A binder for this site on the bacterial flagellar protein FlbD has to deal with mixed chemistry. Acidic side chains and exposed backbone groups lie among small nonpolar patches, spread over strands and loops. Covering the nonpolar patches is generally favorable, but a polar group that loses its water needs a partner in return.

The target sequence is: MIKVKRLNGKEFVVNSDLILYVEETPDTVITLTTGQKIVVAETVDEIIDKVVDFKSKPIMYIRKMEGKEV

The starting antibody Fv is: VH: QVQLVQSGAEVKKPGASVKVSCKASGYTFLDYSMHWVRQAPGQGLEWMGRILPSGGSTKYAPRLQDRVTMTRDTSTSTVYMELSSLRSEDTAVYYCARLVSQLDPERSYWGQGTTVTVSS VL: DVVMTQSPLSLPVTLGQPASISCKSSQSLVPGDGKNRLNWFQQRPGQSPRRLIYEASNRVSGVPDRFSGSGSGTDFTLKISRVEAEDVGVYYCMQSIHSQLTFGQGTRLEIK

Co-folded model of the target and the binder:
């Protein structure tokens, strides 16, 4: 789950597991696995960074639990 | 009716800066990117960059990135393009344009153009 | 950078005869949705540009049907079936597959 913005600045959440591809042509367009297209204000690189950050959170939680167990 | 109205012609010396305005009307200003394109005398079209009006996010042509700044005023539906360290080769007509959009892939709208002359 | 190359750069045509303009890109203009990001613009003398064709082959509403676009990938063509006096001007292709837009050099259409 990542937070993204429409061109007018309105924020919404996208399930990143349903992203098929993201392209700047030249607006940044997220195409979902359903074929639905969503225009966002972020760049492709910003979307990638948000997905990476989201997916890294479970790993950081596991490491904190291991430290507490010691 | 969509209109893009630009500020008037400018004459500048080398090394100065110029700021061109583009007032938009007839559509939802925040929903579309605004582009700047210039055309030197007798030459083709050169894309300079674009701005997203809501957040002010910009992308610039790499050749101009160090000298161009694009801003906007959402309360007046106006975008601005400022080009610094002017050279004689910056003499051109400068256009604002609602140029490409996923929301409206068919249509483009262009300002009337602003002539900027850089002479010593 | 995506380089757009037009030919010819100068195109004298007799009224009522066909005209054809080529545009070639250095990269494919087909993104994931399959719709070519190739645009054709017309600039009449003393005027701002206007779009004629979007997605390589779709005519903008109000553009006369004597204008047609074709091609895919890297090779594109604008055709005018019968040139009229009001068609005088410069024609540009433009790619919109990349965030940095680029135009062809332009083709100047003149009446012989």
């Amino acid at each position: 789950m990542i937070k993204v913005k429409r061109l007018n600045g309105k924020e919404f959440v996208v399930n990143s597991d349903l992203i098929l591809y993201v392209e700047e042509t030249p607006d940044t367009v997220i195409t979902l696995t359903t074929g639905q297209k969503i225009v966002v204000a972020e760049t492709v690189d910003e979307i990638i960074d948000k997905v990476v950050d989201f997916k890294s959170k479970p790993i950081m939680y596991i490491r904190k639990m291991e430290g507490k167990e010691v | 009716q969509v209109q893009l109205v630009q500020s008037g012609a400018e004459v500048k010396k080398p090394g100065a800066s110029v700021k061109v305005s583009c007032k938009a009307s007839g559509y939802t200003f925040l929903d579309y990117s605004m582009h700047w394109v210039r055309q030197a005398p007798g030459q083709g079209l050169e894309w300079m960059g674009r701005i997203l009006p809501s957040g002010g996010s910009t992308k610039y042509a790499p050749r101009l990135q160090d000298r161009v700044t694009m801003t906007r005023d959402t309360s007046t539906s106006t975008v601005y393009m400022e080009l610094s360290s002017l050279r004689s080769e910056d003499t051109a007509v400068y256009y604002c344009a609602r140029l490409v959009s996923q929301l409206d892939p068919e249509r483009s709208y262009w300002g009337q153009g602003t002539t900027v002359t850089v002479s010593s | 950078d995506v380089v757009m190359t037009q030919s010819p750069l100068s195109l004298p045509v007799t009224l009522g005869q066909p005209a054809s303009i080529s545009c070639k890109s250095s990269q494919s203009l087909v993104p994931g949705d399959g719709k070519n990001r190739l645009n054709w613009f017309q600039q009449r003398p003393g005027q701002s540009p206007r779009r004629l064709i979007y997605e390589a082959s779709n005519r903008v509403s109000g553009v006369p049907d004597r204008f047609s676009g074709s091609g895919s990938g890297t090779d594109f063509t604008l055709k005018i079936s019968r040139v009229e006096a009001e068609d005088v001007g410069v024609y540009y292709c433009m790619q919109s597959i990349h965030s940095q837009l680029t135009f062809g050099q332009g083709t100047r259409l003149e009446i012989k």

Residues are numbered sequentially along each chain, not by an antibody scheme. Binder residues are marked VH or VL. All structures here are predicted, and each outcome is computed from the modelled interface rather than measured.

Trial 1, VH Asp31His, ranks far worse than the start. The aspartate, in CDR-H1, only grazes target Leu7 and Asn8, and the histidine variant cannot be placed reliably. The change removes a negative charge and adds a ring, but such light contacts do not explain so large a drop.

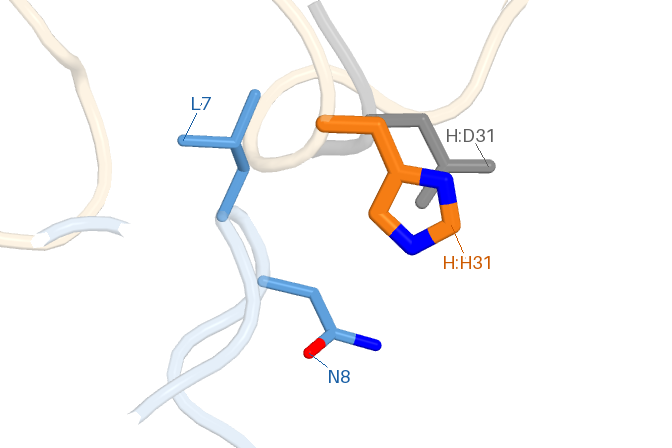
VH Asp31His is shown with target Leu7 and Asn8, with the old side chain gray, the new one orange and target residues blue. Dashes in these pictures mark polar contacts in a single prediction; a bond that most other predictions lack is treated as absent in the text.

Trial 2 combines VH Leu52Ile/VL Pro31Arg and ranks worse. VH Leu52, in CDR-H2, rests against target Leu7 and Ala41, while VL Pro31, in CDR-L1, brushes target Glu23 and Thr25. The variant has no dependable pose. Branching nearer the backbone could spoil the leucine's nonpolar fit, or arginine could be too long, and the two effects cannot be separated.

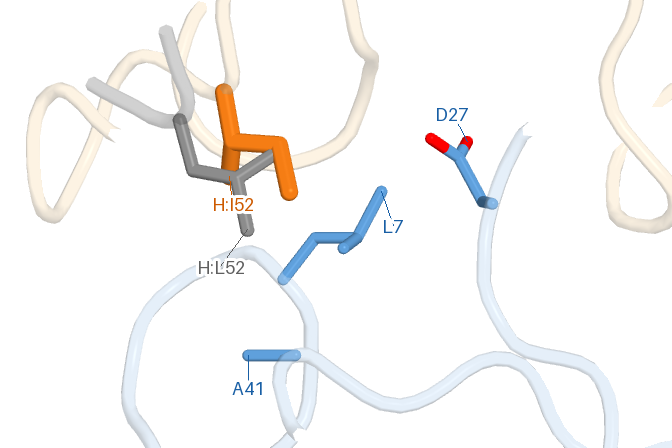
VH Leu52Ile is shown with target Leu7, Asp27 and Ala41.

In trial 3, VH Leu30Tyr ranks worse. This CDR-H1 leucine lies against target Asn8. A large, rigid phenol may fit that loop less easily, though the model is too uncertain to show where it goes.

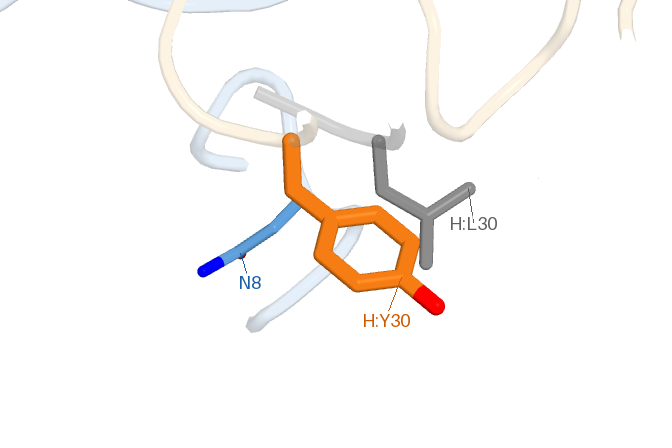
VH Leu30Tyr appears beside target Asn8.

Trial 4 makes VL Leu101Tyr, which ranks far worse. The CDR-L3 leucine meets the ring of target Pro26, a natural pairing of hydrocarbon surfaces. No trustworthy pose emerges with tyrosine, so crowding by the larger side chain is only a possibility.

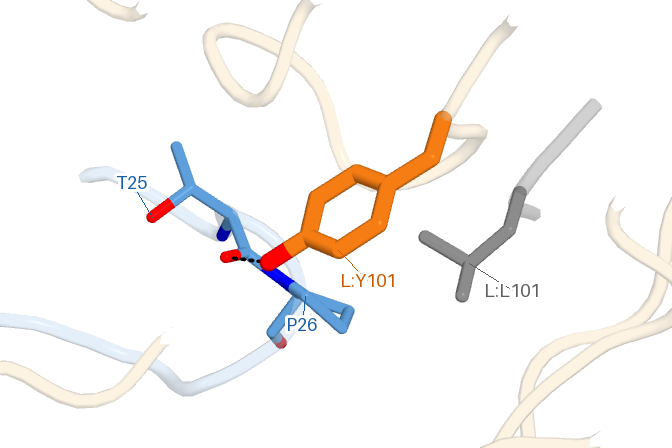
VL Leu101Tyr is drawn with target Thr25 and Pro26.

With VH Ser33Asp, trial 5 ranks far worse. The small CDR-H1 serine sits just within reach of target Asp27. The variant's placement is unresolved, but repulsion between neighboring carboxylates is a plausible cause.

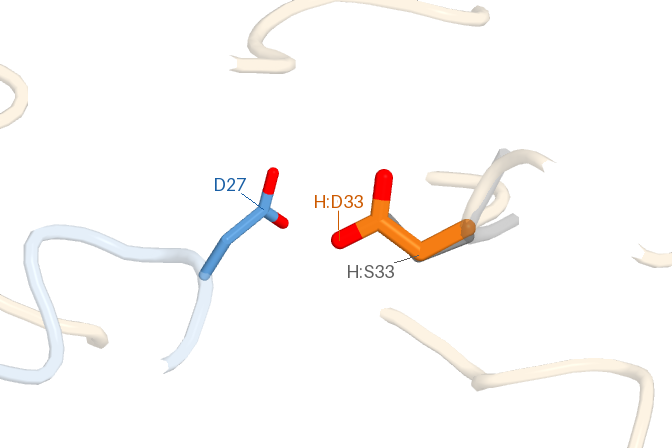
VH Ser33Asp appears with target Asp27.

Trial 6, VH Asp31Ala, ranks far worse. The aspartate's faint contacts with target Leu7 and Asn8 again explain little, and the variant gives no reliable complex. Since both a smaller and a larger replacement fare badly, the carboxylate itself may matter, perhaps for the shape of the loop.

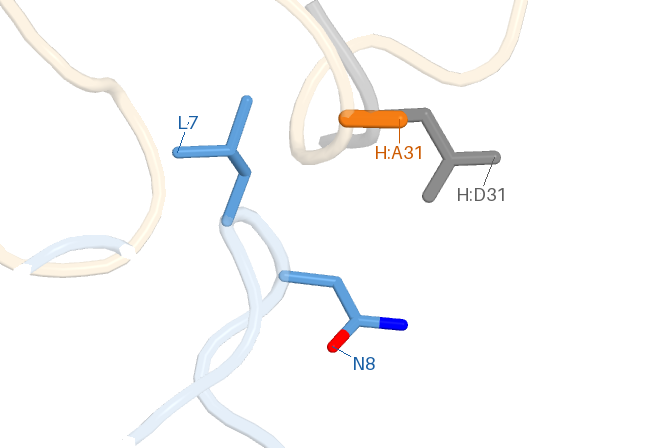
VH Asp31Ala is shown with target Leu7 and Asn8.

In trial 7, VH Leu30His ranks about the same. Histidine keeps the contact with target Asn8 and adds a hydrogen bond between their backbones. Elsewhere, gains such as a hydrogen bond from VH Ser33 to target Asp27 may be offset by losses, including the salt bridge from VH Lys59 to target Glu24. The start remains the best design so far.

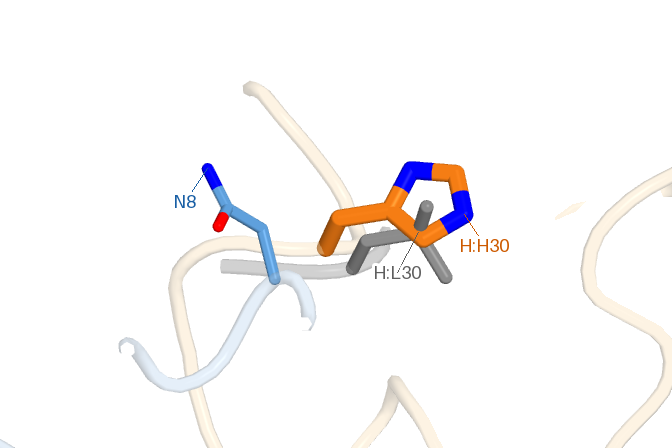
VH Leu30His is drawn beside target Asn8.

Trial 8 makes VH Ser33Phe and ranks far better. Where serine hardly reached target Asp27, phenylalanine settles against target Leu7. VH Gln102 now leans on target Asp27, VH Leu103 takes over its contact with target Val39, and VL Ser96 replaces VL Leu101 on target Pro26. The VH Lys59 salt bridge is lost, but covering nonpolar surface with an aromatic ring probably outweighs that. The change is carried forward.

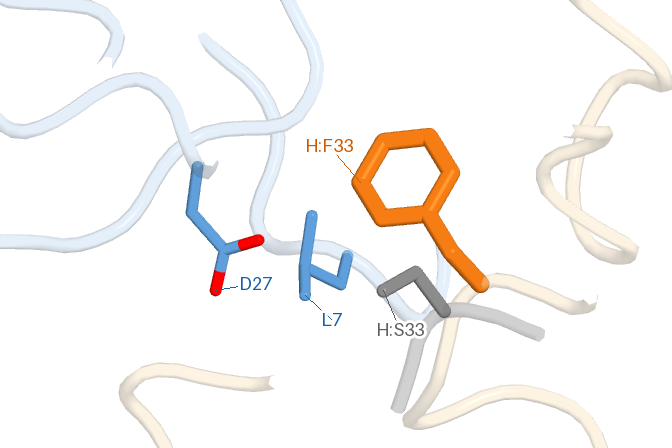
VH Ser33Phe is shown with target Leu7 and Asp27.

Trial 9, VH Val100Met/VL Pro31Arg, ranks far worse than the best design so far. VH Val100, in CDR-H3, sits against target Pro26, and VL Pro31 now rests on target Thr25. Both compact residues become long, flexible ones that may not fit. Without a credible pose or separate variants, neither change can take the blame alone.

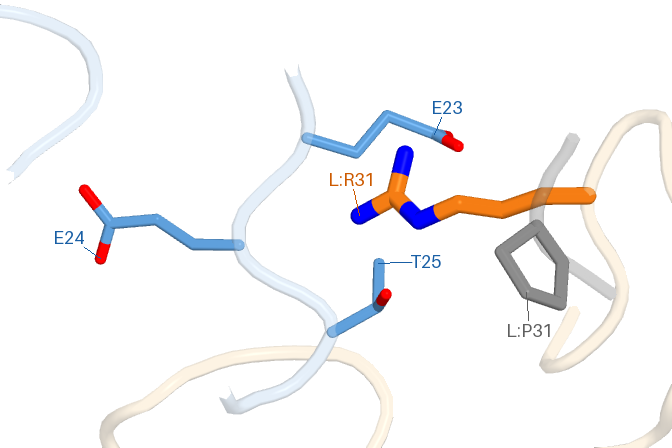
VL Pro31Arg is shown with target Glu23, Glu24 and Thr25, with the variant laid onto the earlier design's pose.

Trial 10 combines VH Gly55Ile/VL His98Gln and ranks better. In CDR-H2, the glycine has no steady target contact, whereas isoleucine skims target Lys5, Gly9 and Ala41. In CDR-L3, glutamine touches target Glu24 and Pro26 as lightly as histidine does. VH Arg50 gains a salt bridge to target Glu24, and VH Ser54 moves its hydrogen bonding from the backbone of target Asn8 and Gly9 to that of Leu7. The benefit may therefore be indirect, and it cannot be assigned to either change. Both are kept.

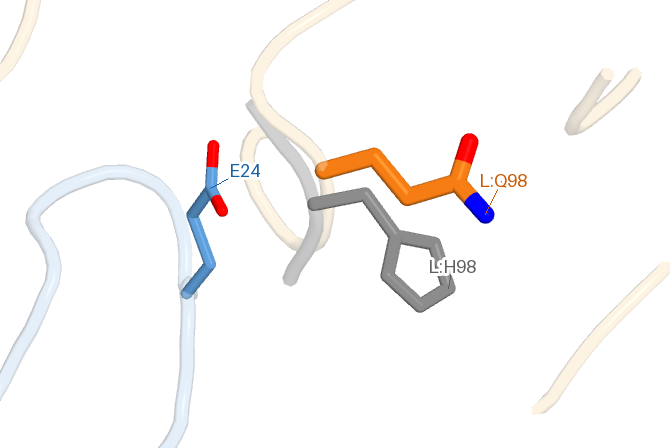
VL His98Gln appears with target Glu24.

In trial 11, VL Pro31Met ranks far worse. Methionine keeps proline's contact with target Thr25 and also reaches Glu23. Among the surrounding shifts, VL Arg37 loses its hydrogen bond to the backbone of target Thr25, while VH Arg50 gains one to that of target Pro26. These exchanges do not explain the size of the drop, but they show that a side chain can touch more of the target without helping.

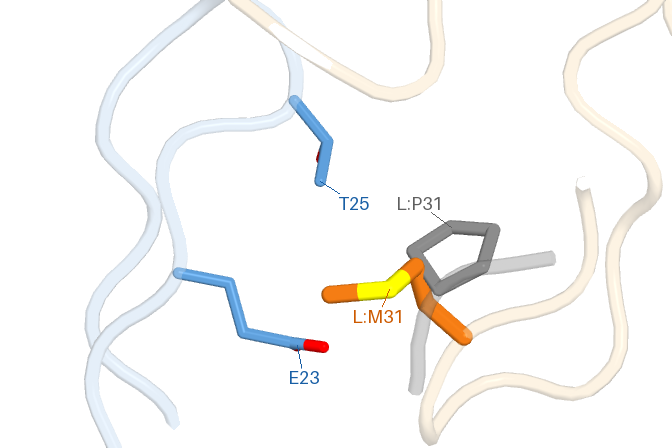
VL Pro31Met is drawn with target Glu23 and Thr25.

Trial 12, VL Pro31Asp, ranks better. Aspartate gives up the packing on target Thr25 and puts a negative charge near target Glu23, which would normally be a cost. Elsewhere, VH Phe33 gains contact with target Asp27, and VH Gln102 and VH Arg50 hydrogen-bond to the backbone of target Thr25 and Pro26, respectively, although the salt bridge to target Glu24 goes. A short side chain here may let VH seat well enough to cover the cost. This becomes the best design so far.

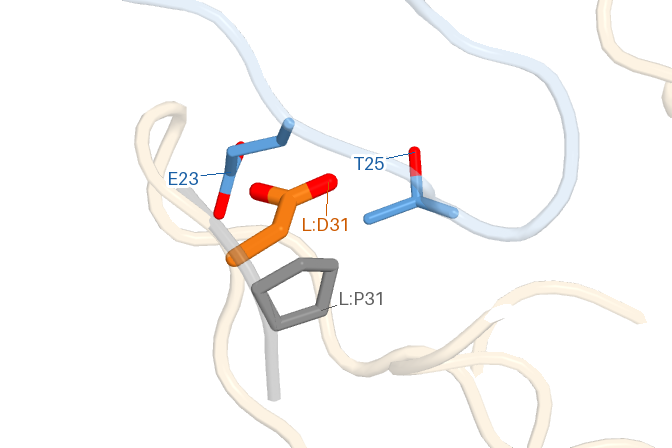
VL Pro31Asp is drawn with target Glu23 and Thr25.

VH Gln102Arg leaves the ranking about the same in trial 13. Arginine preserves much of this CDR-H3 glutamine's role, including hydrogen bonds to target Thr25 and Asp27 and packing against Val29. It gives up the bond to the backbone of target Thr25 and the contact with Val39, while VH Arg50 regains its salt bridge. The trade appears even, and glutamine stays.

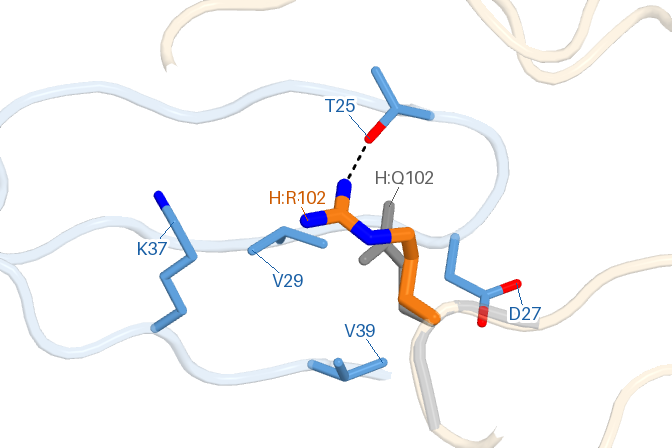
VH Gln102Arg is shown with target Thr25, Asp27, Val29, Lys37 and Val39.

Trial 14 makes VL Ile97Trp and ranks about level with the best design so far. Either side chain at this CDR-L3 position only brushes target Glu24 and Thr25, so the large indole seems to find little to cover. VH Arg50 again bridges to target Glu24, with no evident benefit, and the change is not kept.

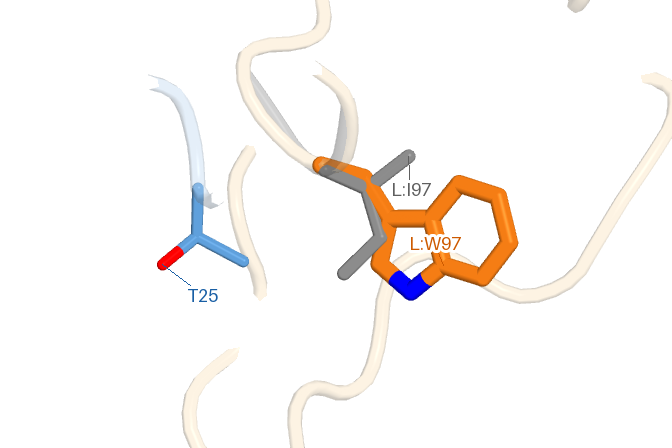
VL Ile97Trp appears beside target Thr25.

In trial 15, VH Ser54Asn ranks worse. Both residues lie against target Asn8, but serine hydrogen-bonds to the backbone of target Leu7 and asparagine to that of Asn8. VH Phe33 picks up target Leu7 while VH Gln102 loses target Val39, suggesting that the longer amide nudges the binder into a less favorable position.

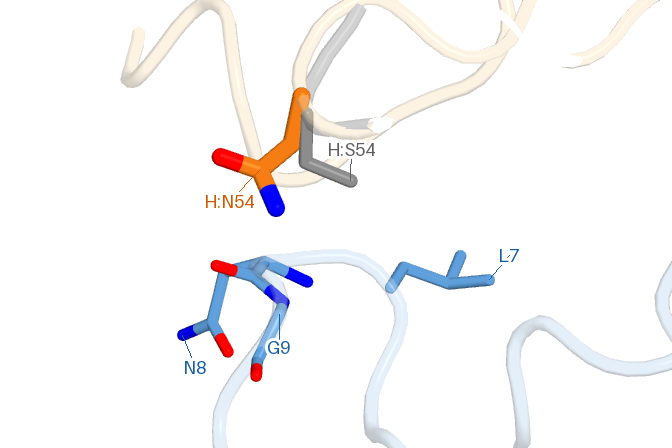
VH Ser54Asn is shown with target Leu7, Asn8 and Gly9.

Trial 16, VL Asp31Lys, ranks far worse. Lysine removes the like-charge pairing, lies along target Glu23 and Thr25, and hydrogen-bonds to the backbone of Glu24, yet forms no salt bridge. Meanwhile VH Phe33, Arg50 and Leu103 lose their respective contacts with target Asp27, Pro26 and Leu7. Together with the methionine result, this suggests that length matters more here than complementary charge.

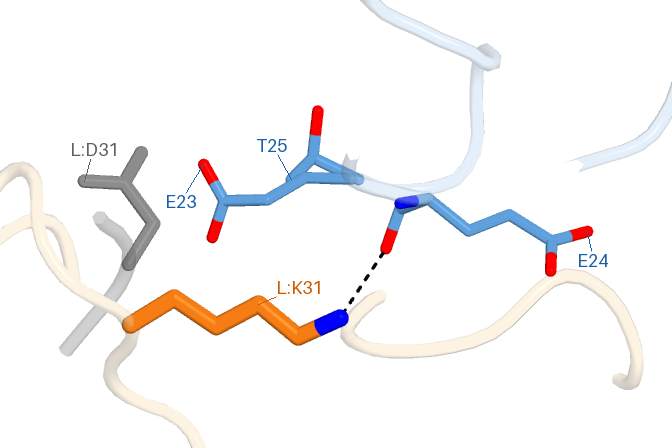
VL Asp31Lys is drawn with target Glu23, Glu24 and Thr25.

Trial 17 combines VH Ser54Lys/VL Arg37Ser and ranks far worse. Lysine still meets target Asn8 but lacks serine's hydrogen bond to the backbone of target Leu7. In CDR-L1, shortening the arginine leaves only a glancing contact with target Thr25. VH Leu30, Gln102 and Leu103 also lose packing contacts. Each change removes an interaction, so either or both could be responsible.

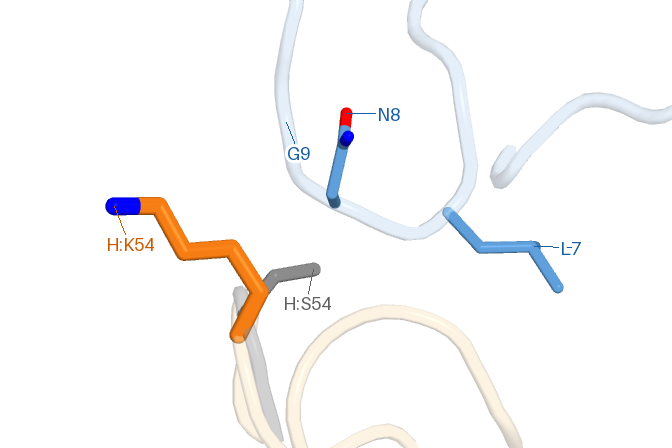
VH Ser54Lys is shown with target Leu7, Asn8 and Gly9.

The best design overall comes from trial 12 and carries VH Ser33Phe/Gly55Ile and VL Pro31Asp/His98Gln. It ranks far better than the start, and its interface is predicted with confidence.

Its sequence is: VH: QVQLVQSGAEVKKPGASVKVSCKASGYTFLDYFMHWVRQAPGQGLEWMGRILPSIGSTKYAPRLQDRVTMTRDTSTSTVYMELSSLRSEDTAVYYCARLVSQLDPERSYWGQGTTVTVSS VL: DVVMTQSPLSLPVTLGQPASISCKSSQSLVDGDGKNRLNWFQQRPGQSPRRLIYEASNRVSGVPDRFSGSGSGTDFTLKISRVEAEDVGVYYCMQSIQSQLTFGQGTRLEIK

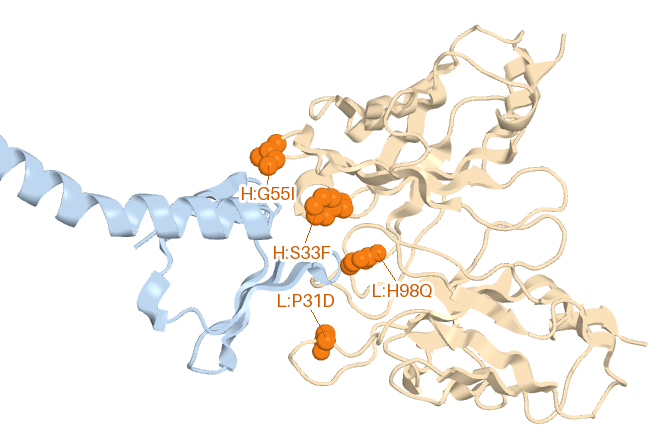
The whole final complex is shown with the target pale blue, the binder pale orange and the side chains that differ from the start as orange spheres.

The predictions favor a binder that covers this target's nonpolar patches with side chains of fitting size. VH Leu52 and Leu103 share target Leu7 and extend to Ala41 and Val39, respectively, while VH Val100 and VL Leu101 meet target Pro26. Phenylalanine at VH 33 gives the clearest single gain, lying against target Leu7 or Asp27 depending on the design. Leucine or histidine at VH 30 suits target Asn8.

The favored polar contacts often involve the target's backbone, with VH Ser54 bonding to target Leu7, VH Arg50 to target Pro26 and VH Gln102 to target Thr25, although arginine is tolerated at VH 102. VL Gly32, Asp33, Arg37 and Ser99 engage the strand residues of the target, among them Tyr21, Glu24, Thr25 and Lys37. VH Ile55 and VL Gln98 are supported only as a pair.

The predictions also favor keeping aspartate at VH 31 and a short residue at VL 31, where aspartate does best of those tried. They argue against tyrosine at VH 30 or VL 101, aspartate at VH 33, longer side chains at VH 54, and methionine or lysine at VL 31, however inviting the target's nearby glutamates make a positive charge look.